A proline set in a helix, with an isoleucine one turn farther along, marks the site we are exploring on a rhodanese-like protein from the Bacteroidota/Chlorobiota group. The binder is a 125-residue nanobody.

Target sequence: MDITEIRTPKRSKNHMIPNKIGTEPDLVEVDTTWCSIQPMQVAQGVLTVGELEVHHHQKKDLPVIDVRKPDTTGAVSISGSKYIPYDELVERMDELDENNPTIFFCNGPQCPQSSIAIKNLLSAGYPANKILYYRGGMHDWITLGLPVQGSLQGK

Starting nanobody: QVQLVESGGGSVQAGGSLRLSCAASGKTSYIYIMGWFRQAPGKEREGVAALETIDGRTYYADSVKGRFTVSLDNAKNTVYLQMNSLKPEDTALYYCAARTPDINYYDPYEEYEYWGQGTQVTVSA

Backbone model:
Amino acid sequence: MDITEIRTPKRSKNHMIPNKIGTEPDLVEVDTTWCSIQPMQVAQGVLTVGELEVHHHQKKDLPVIDVRKPDTTGAVSISGSKYIPYDELVERMDELDENNPTIFFCNGPQCPQSSIAIKNLLSAGYPANKILYYRGGMHDWITLGLPVQGSLQGK
Amino acid sequence: QVQLVESGGGSVQAGGSLRLSCAASGKTSYIYIMGWFRQAPGKEREGVAALETIDGRTYYADSVKGRFTVSLDNAKNTVYLQMNSLKPEDTALYYCAARTPDINYYDPYEEYEYWGQGTQVTVSA
């Protein structure tokens, strides 16, 4: 199965997520000039995972939570993910399953939303070993051509 | 909402030191950067220092590097600006500001949502 497209990295003038290039349908524009980068480990006991771990997580029907706000993220997220905004997550902790690991993500290493969400969950007593941090977020997911729900730019 | 209250301003002679405080209250657990800005009479407001709450990473304007230090006391939700070796050109109204991750970010001195009322710092020759 070929779920990836070969992509040529390009600079973006937008620091959010990769953008479509209207004249080149197989390419996206990416920004690699971030001024703020989240740490590789957000907190003690919280594992950081990559795309392979997200894929295997989803094959086990385990939850993947997009902590971005839907009205500011556009219409695109990781296929099969659930939105719970970072500033609602503690209030909505009863929607989470503490018995199984859960992946949390946002736009990528430039995005503090999941880092803050995770720290606030820990402060509220959520078990650290049930939190997986997908640091790569939408930035890496889109750059690798992995499945999304919704459409990149313009839909 | 987040409220910010600055204190610690005053008058000092050149070469002296001051420590500014900014107490944050309200929904402070979602702040990810706190910053200090200043505005001298007839000049535009400029960024002075900023601190990321997650890992304590700091940023400084070139004009204050080595002289000013920003720090955070999470228990008190208070950010400090320690100002050493003060010069007359440091005279300004100093503002504390805070930013949540709701807004796209790319510069530690842009897109701040919450601002204090300011505290005056005056440095005499």

Residues are numbered sequentially along each chain, without an antibody numbering scheme. All structures and outcomes here are computed predictions about the interface, not measurements. Each candidate makes swaps in the parent sequence, the best design up to that point, and is compared with it.

## Candidate 1: Y30L+I54Y

The nanobody's Y30, in CDR1, rests against the target's Y86 and D87. Its I54, in CDR2, meets target residues P39, S115, I116 and K119. Y30L+I54Y is likely a large setback.

No reliable binding pose emerges. Leucine may cover too little surface, or tyrosine may crowd its neighbors, but we cannot separate the two effects.

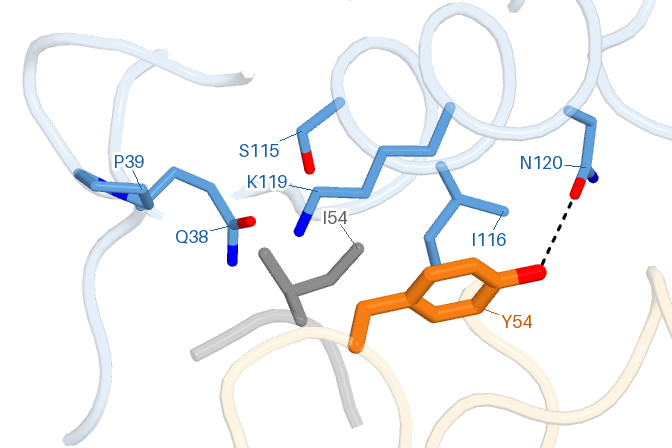
I54Y, with the old side chain in gray, the new one in orange, and target residues including P39, S115, I116 and K119 in blue. Throughout, dashed lines are the polar contacts of just the one model drawn; the text counts only contacts that most of the models share.

## Candidate 2: P101F

P101, in CDR3, nestles among the target's Y86, P112, Q113 and I116, and its backbone hydrogen-bonds to Q113. P101F makes the nanobody bind far worse in the prediction.

The model cannot place it with confidence. A phenyl ring may be too big here, and removing proline also loosens the backbone.

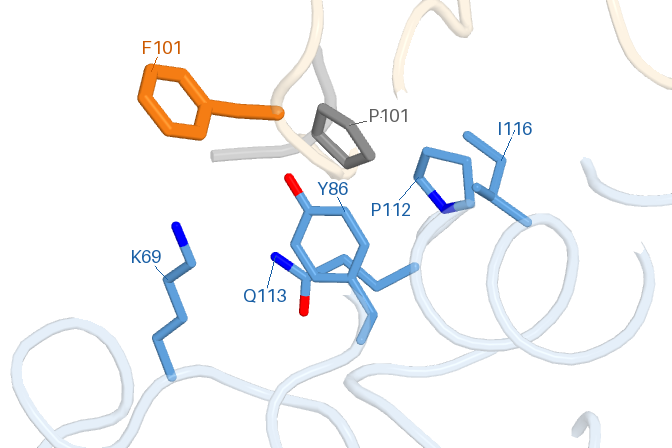
P101F, laid onto the parent's pose, near target residues Y86, P112, Q113 and I116.

## Candidate 3: P101L

Leucine now replaces that same proline, the one against the target's Y86, P112, Q113 and I116. Predicted binding for P101L is much weaker than the parent's.

Again there is no dependable pose. Two hydrophobic replacements have fared badly, suggesting that proline's compact, rigid shape matters more than greasiness.

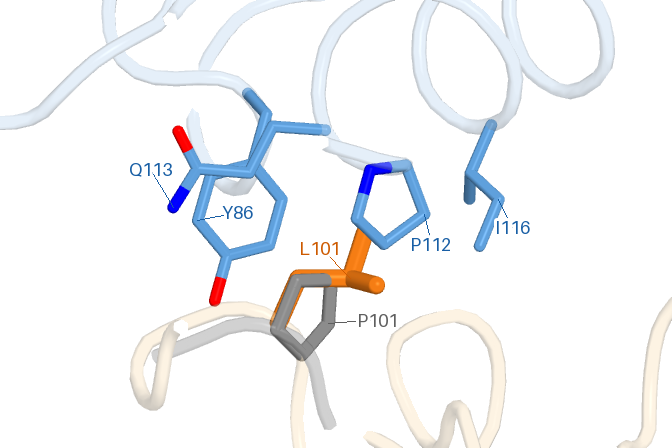
P101L beside target residues Y86, P112, Q113 and I116.

## Candidate 4: Y59Q

Y59, in CDR2, only grazes the target's C35 and S36. For Y59Q, the computed result is parity with the parent sequence.

Glutamine finds no lasting contact, while the nanobody's R57 gains a hydrogen bond to the backbone of target I37. The ring seems to contribute little in this pose. The parent stays.

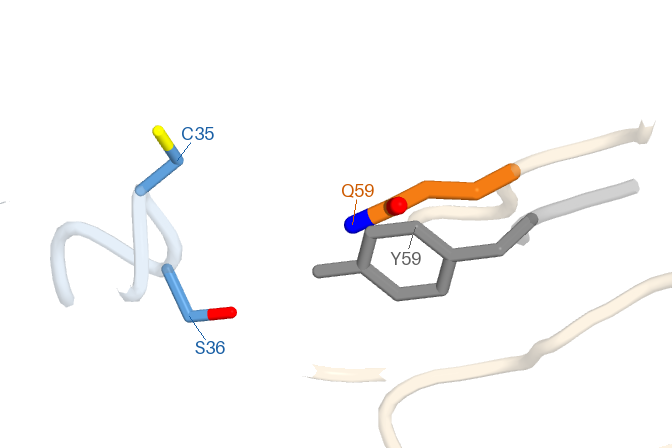
Y59Q near target residues C35 and S36.

## Candidate 5: Y106L

Y106, in CDR3, just brushes the target's C35. Y106L is likely a wash.

Leucine settles against target S12 and K13, apparently trading one modest contact for another. The swap is not kept.

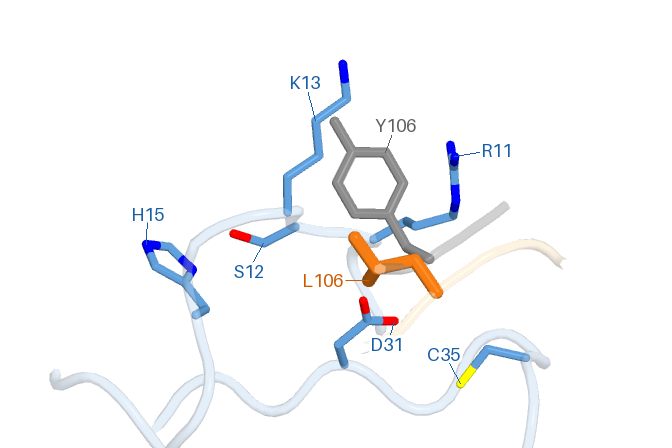
Y106L among target residues including S12, K13, D31 and C35.

## Candidate 6: E111G

The nanobody's E111, in CDR3, has no consistent partner on the target. With E111G, it is expected to bind about as well as before.

Glycine makes no steady contact either, although neighboring E110 now leans on target R11. This side chain looks dispensable, but removing it earns nothing, so the parent stands.

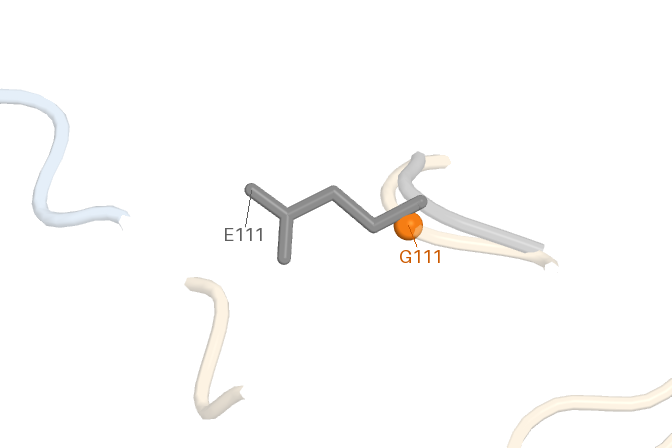
E111G, with no target residue close enough to be drawn.

## Candidate 7: Y32G+Y59A

Y32, in CDR1, covers the target's P112 and I116, while Y59 lightly touches C35 and S36. Modelled binding for Y32G+Y59A is far weaker than the parent's.

No convincing pose is found. Since Y59Q was tolerated, suspicion falls on stripping the ring from position 32, though neither swap is tested alone.

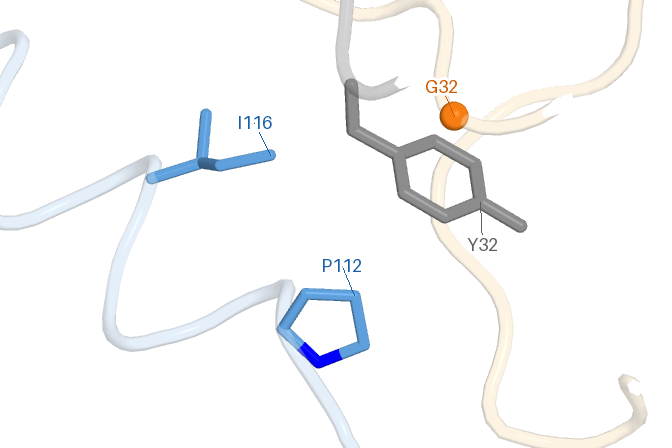
Y32G opposite target residues P112 and I116.

## Candidate 8: P101T+D102E

P101 sits against the target helix carrying P112, Q113 and I116. Next along CDR3, D102 forms a salt bridge with target K69 and a hydrogen bond with Y86, close to the like-charged D87. The prediction for P101T+D102E is a heavy loss relative to the parent.

The complex has no trustworthy pose. Losing P101 could explain that, so we learn little about the longer acid at 102.

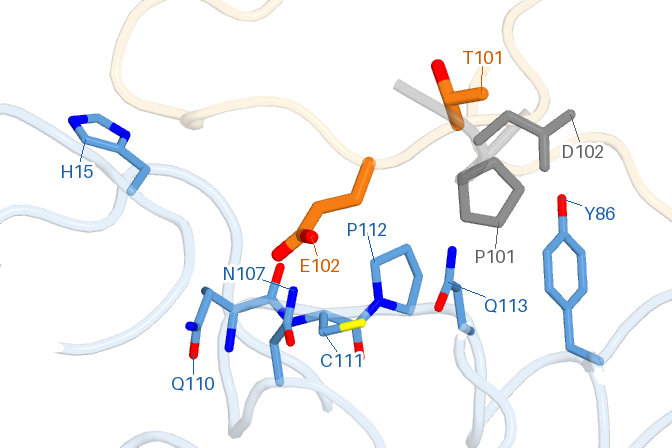
P101T+D102E, laid onto the parent's pose, near target residues including Y86, N107, P112 and Q113.

## Candidate 9: Y32W

This swap enlarges the aromatic ring lying over the target's P112 and I116. Y32W is likely an improvement.

Tryptophan keeps the P112 contact but not the one with I116, and the nanobody's R57 hydrogen-bonds to the backbone of target I37. That bond also appeared with Y59Q, without benefit. The contacts leave the gain unexplained, though a broader ring plausibly suits proline's face. Y32W joins the parent sequence.

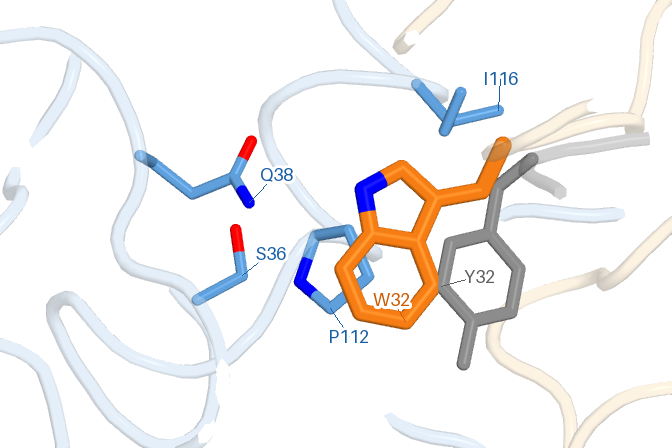
Y32W with target residues S36, Q38, P112 and I116.

## Candidate 10: I54W+I103Q

In the new parent, I54 lies against the target's P39, S115 and I116, and I103 in CDR3 has no stable contact. I54W+I103Q makes the modelled nanobody bind worse.

Tryptophan touches target P39, V42, S115 and K119 but leaves I116, and glutamine finds no partner. The pose shifts, bringing the nanobody's Y59 and Y105 onto target C35 but breaking hydrogen bonds from Y30 and R57 to the target backbone. Bulk at 54 may be displacing the binder, although I103Q could share the blame.

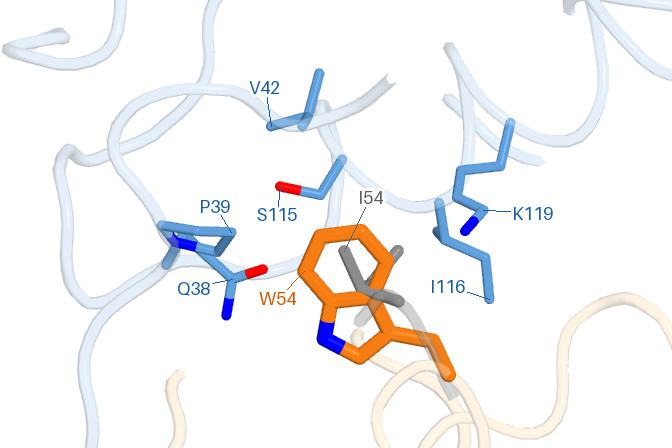
I54W among target residues including P39, V42, S115, I116 and K119.

## Candidate 11: D107N+E111L

Both acids belong to CDR3: D107 skims the target's P9, and E111 makes no regular contact. Computed binding for D107N+E111L falls far below the parent's.

No pose can be assigned confidently, and such sparse contacts do not explain why. E111G was harmless, so D107 may help shape the loop, or leucine may be unwelcome at 111.

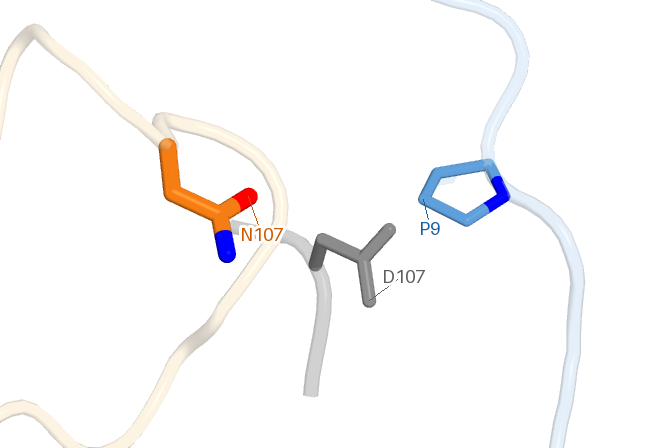
D107N, laid onto the parent's pose, near target residue P9.

## Candidate 12: S29N

S29, in CDR1, uses its backbone to hydrogen-bond with the target's N120. For S29N, the predicted result is a gain over the parent.

Asparagine preserves that bond, adds one through its side chain and nestles against N120. Its longer amide, both donor and acceptor, probably reaches where serine cannot. Elsewhere, the nanobody's W32 picks up target I116 and P108 meets C35, while D102 packs less closely against K69. S29N is carried forward.

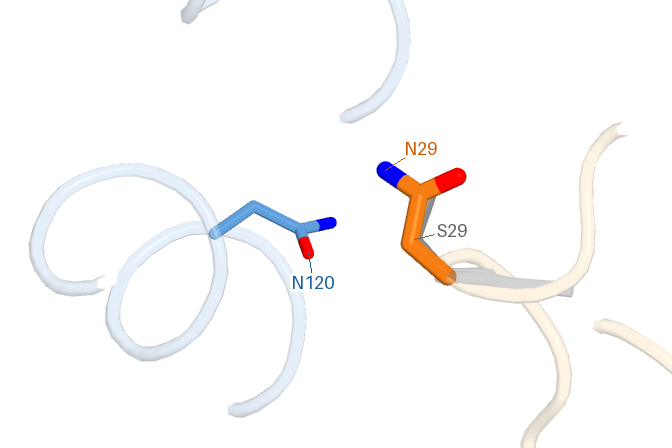
S29N beside target residue N120.

## Candidate 13: D102K

D102 still pairs with the target's K69 and hydrogen-bonds to Y86, with D87 nearby. Reversing its charge with D102K is likely a major setback.

The model gives no credible pose. Lysine might have complemented D87, but it may instead be repelled by K69 or be too long for the space.

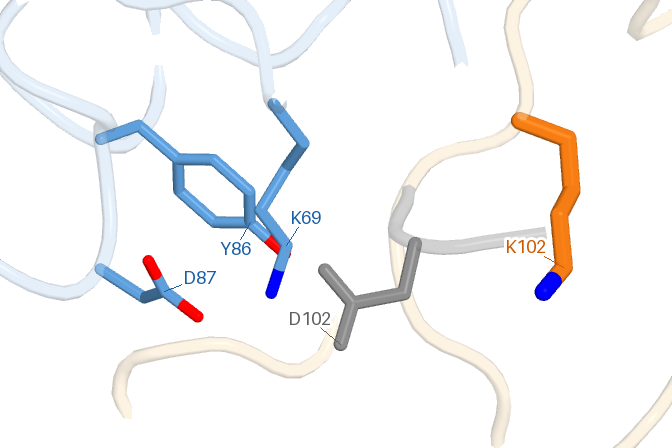
D102K, laid onto the parent's pose, near target residues K69, Y86 and D87.

## Candidate 14: Y106D

In the current parent, Y106 rests on the target's R11 and M16. Y106D is predicted to make the nanobody bind worse.

Aspartate lands near target D31, and the contacts of W32 with target I116 and P108 with target C35 disappear. Uncharged leucine was tolerated here in an earlier parent, so repulsion between the acids is a reasonable explanation.

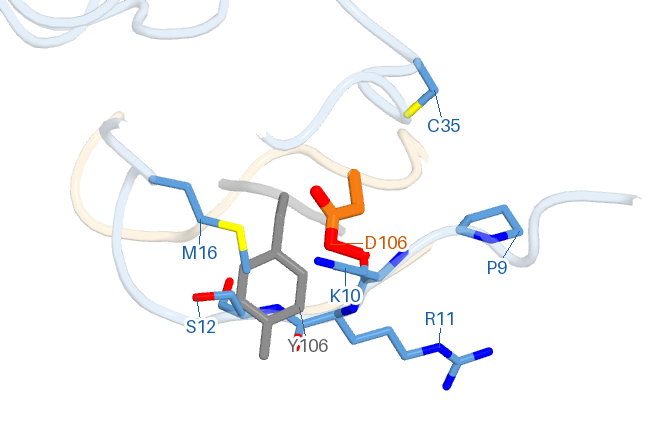
Y106D with target residues including R11, S12, M16 and C35.

## Candidate 15: D102P+Y106R

These swaps give up D102's bonds to the target's K69 and Y86, along with Y106's packing on R11 and M16. Expected binding for D102P+Y106R is stronger than the parent's.

P102 sits against target P112, while R106 forms a salt bridge with D31 and a hydrogen bond with T33. The pose shifts: the nanobody's R57, Y59 and I103 gain contacts with target S36, C35 and R68, respectively. Y30 loses its hydrogen bond to target D87, and I54 loses its P39 contact and its hydrogen bond to K119.

Arginine plausibly exploits the charge that disfavored aspartate, and proline may stiffen the loop while removing an acid from beside D87. Neither can be credited alone, and both are kept.

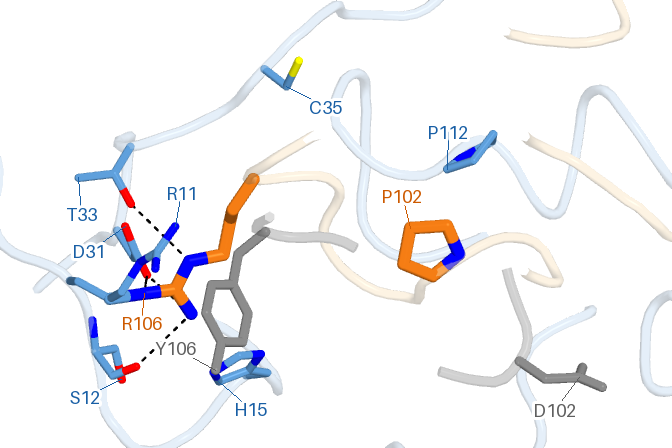
D102P+Y106R with target residues including D31, T33 and P112.

## What this target wants

The best design carries S29N+Y32W+D102P+Y106R and is predicted to bind far better than the start, with a confidently modelled interface.

Final nanobody: QVQLVESGGGSVQAGGSLRLSCAASGKTNYIWIMGWFRQAPGKEREGVAALETIDGRTYYADSVKGRFTVSLDNAKNTVYLQMNSLKPEDTALYYCAARTPPINYRDPYEEYEYWGQGTQVTVSA

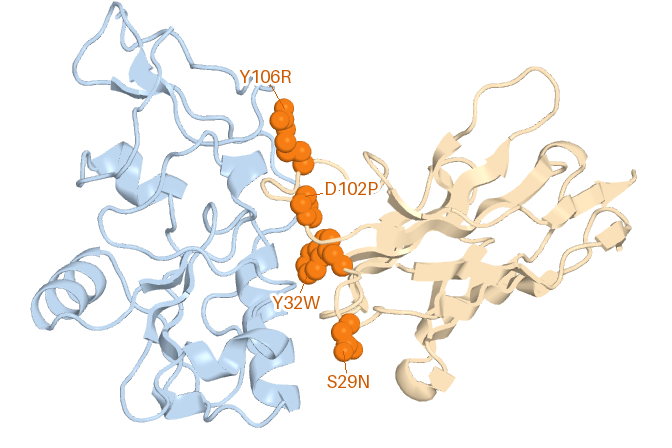
The whole final complex, with the target in pale blue, the nanobody in pale orange and the changed side chains as orange spheres.

The predictions favor close packing around the target's Y86, P112 and I116. On the nanobody, that means proline at 101 and a large aromatic at 32, preferably tryptophan. Y30 and I54 flank this patch and are best retained, though they were only changed alongside other swaps.

Polar partners matter around the edges. Asparagine is favored at 29, facing target N120, although only its backbone bond persists in the final model. Arginine at 106, facing target D31, is favored together with proline at 102. Nanobody residues 103 to 105 also hydrogen-bond to target H15, C35, N107 and Q110, while K27 pairs with target E91 and E52 with S36.

The models argue against replacing P101, putting lysine at 102 or placing an acid at 106. With less certainty, they also discourage bulky aromatics at 54, glycine at 32, and the D107N+E111L pair.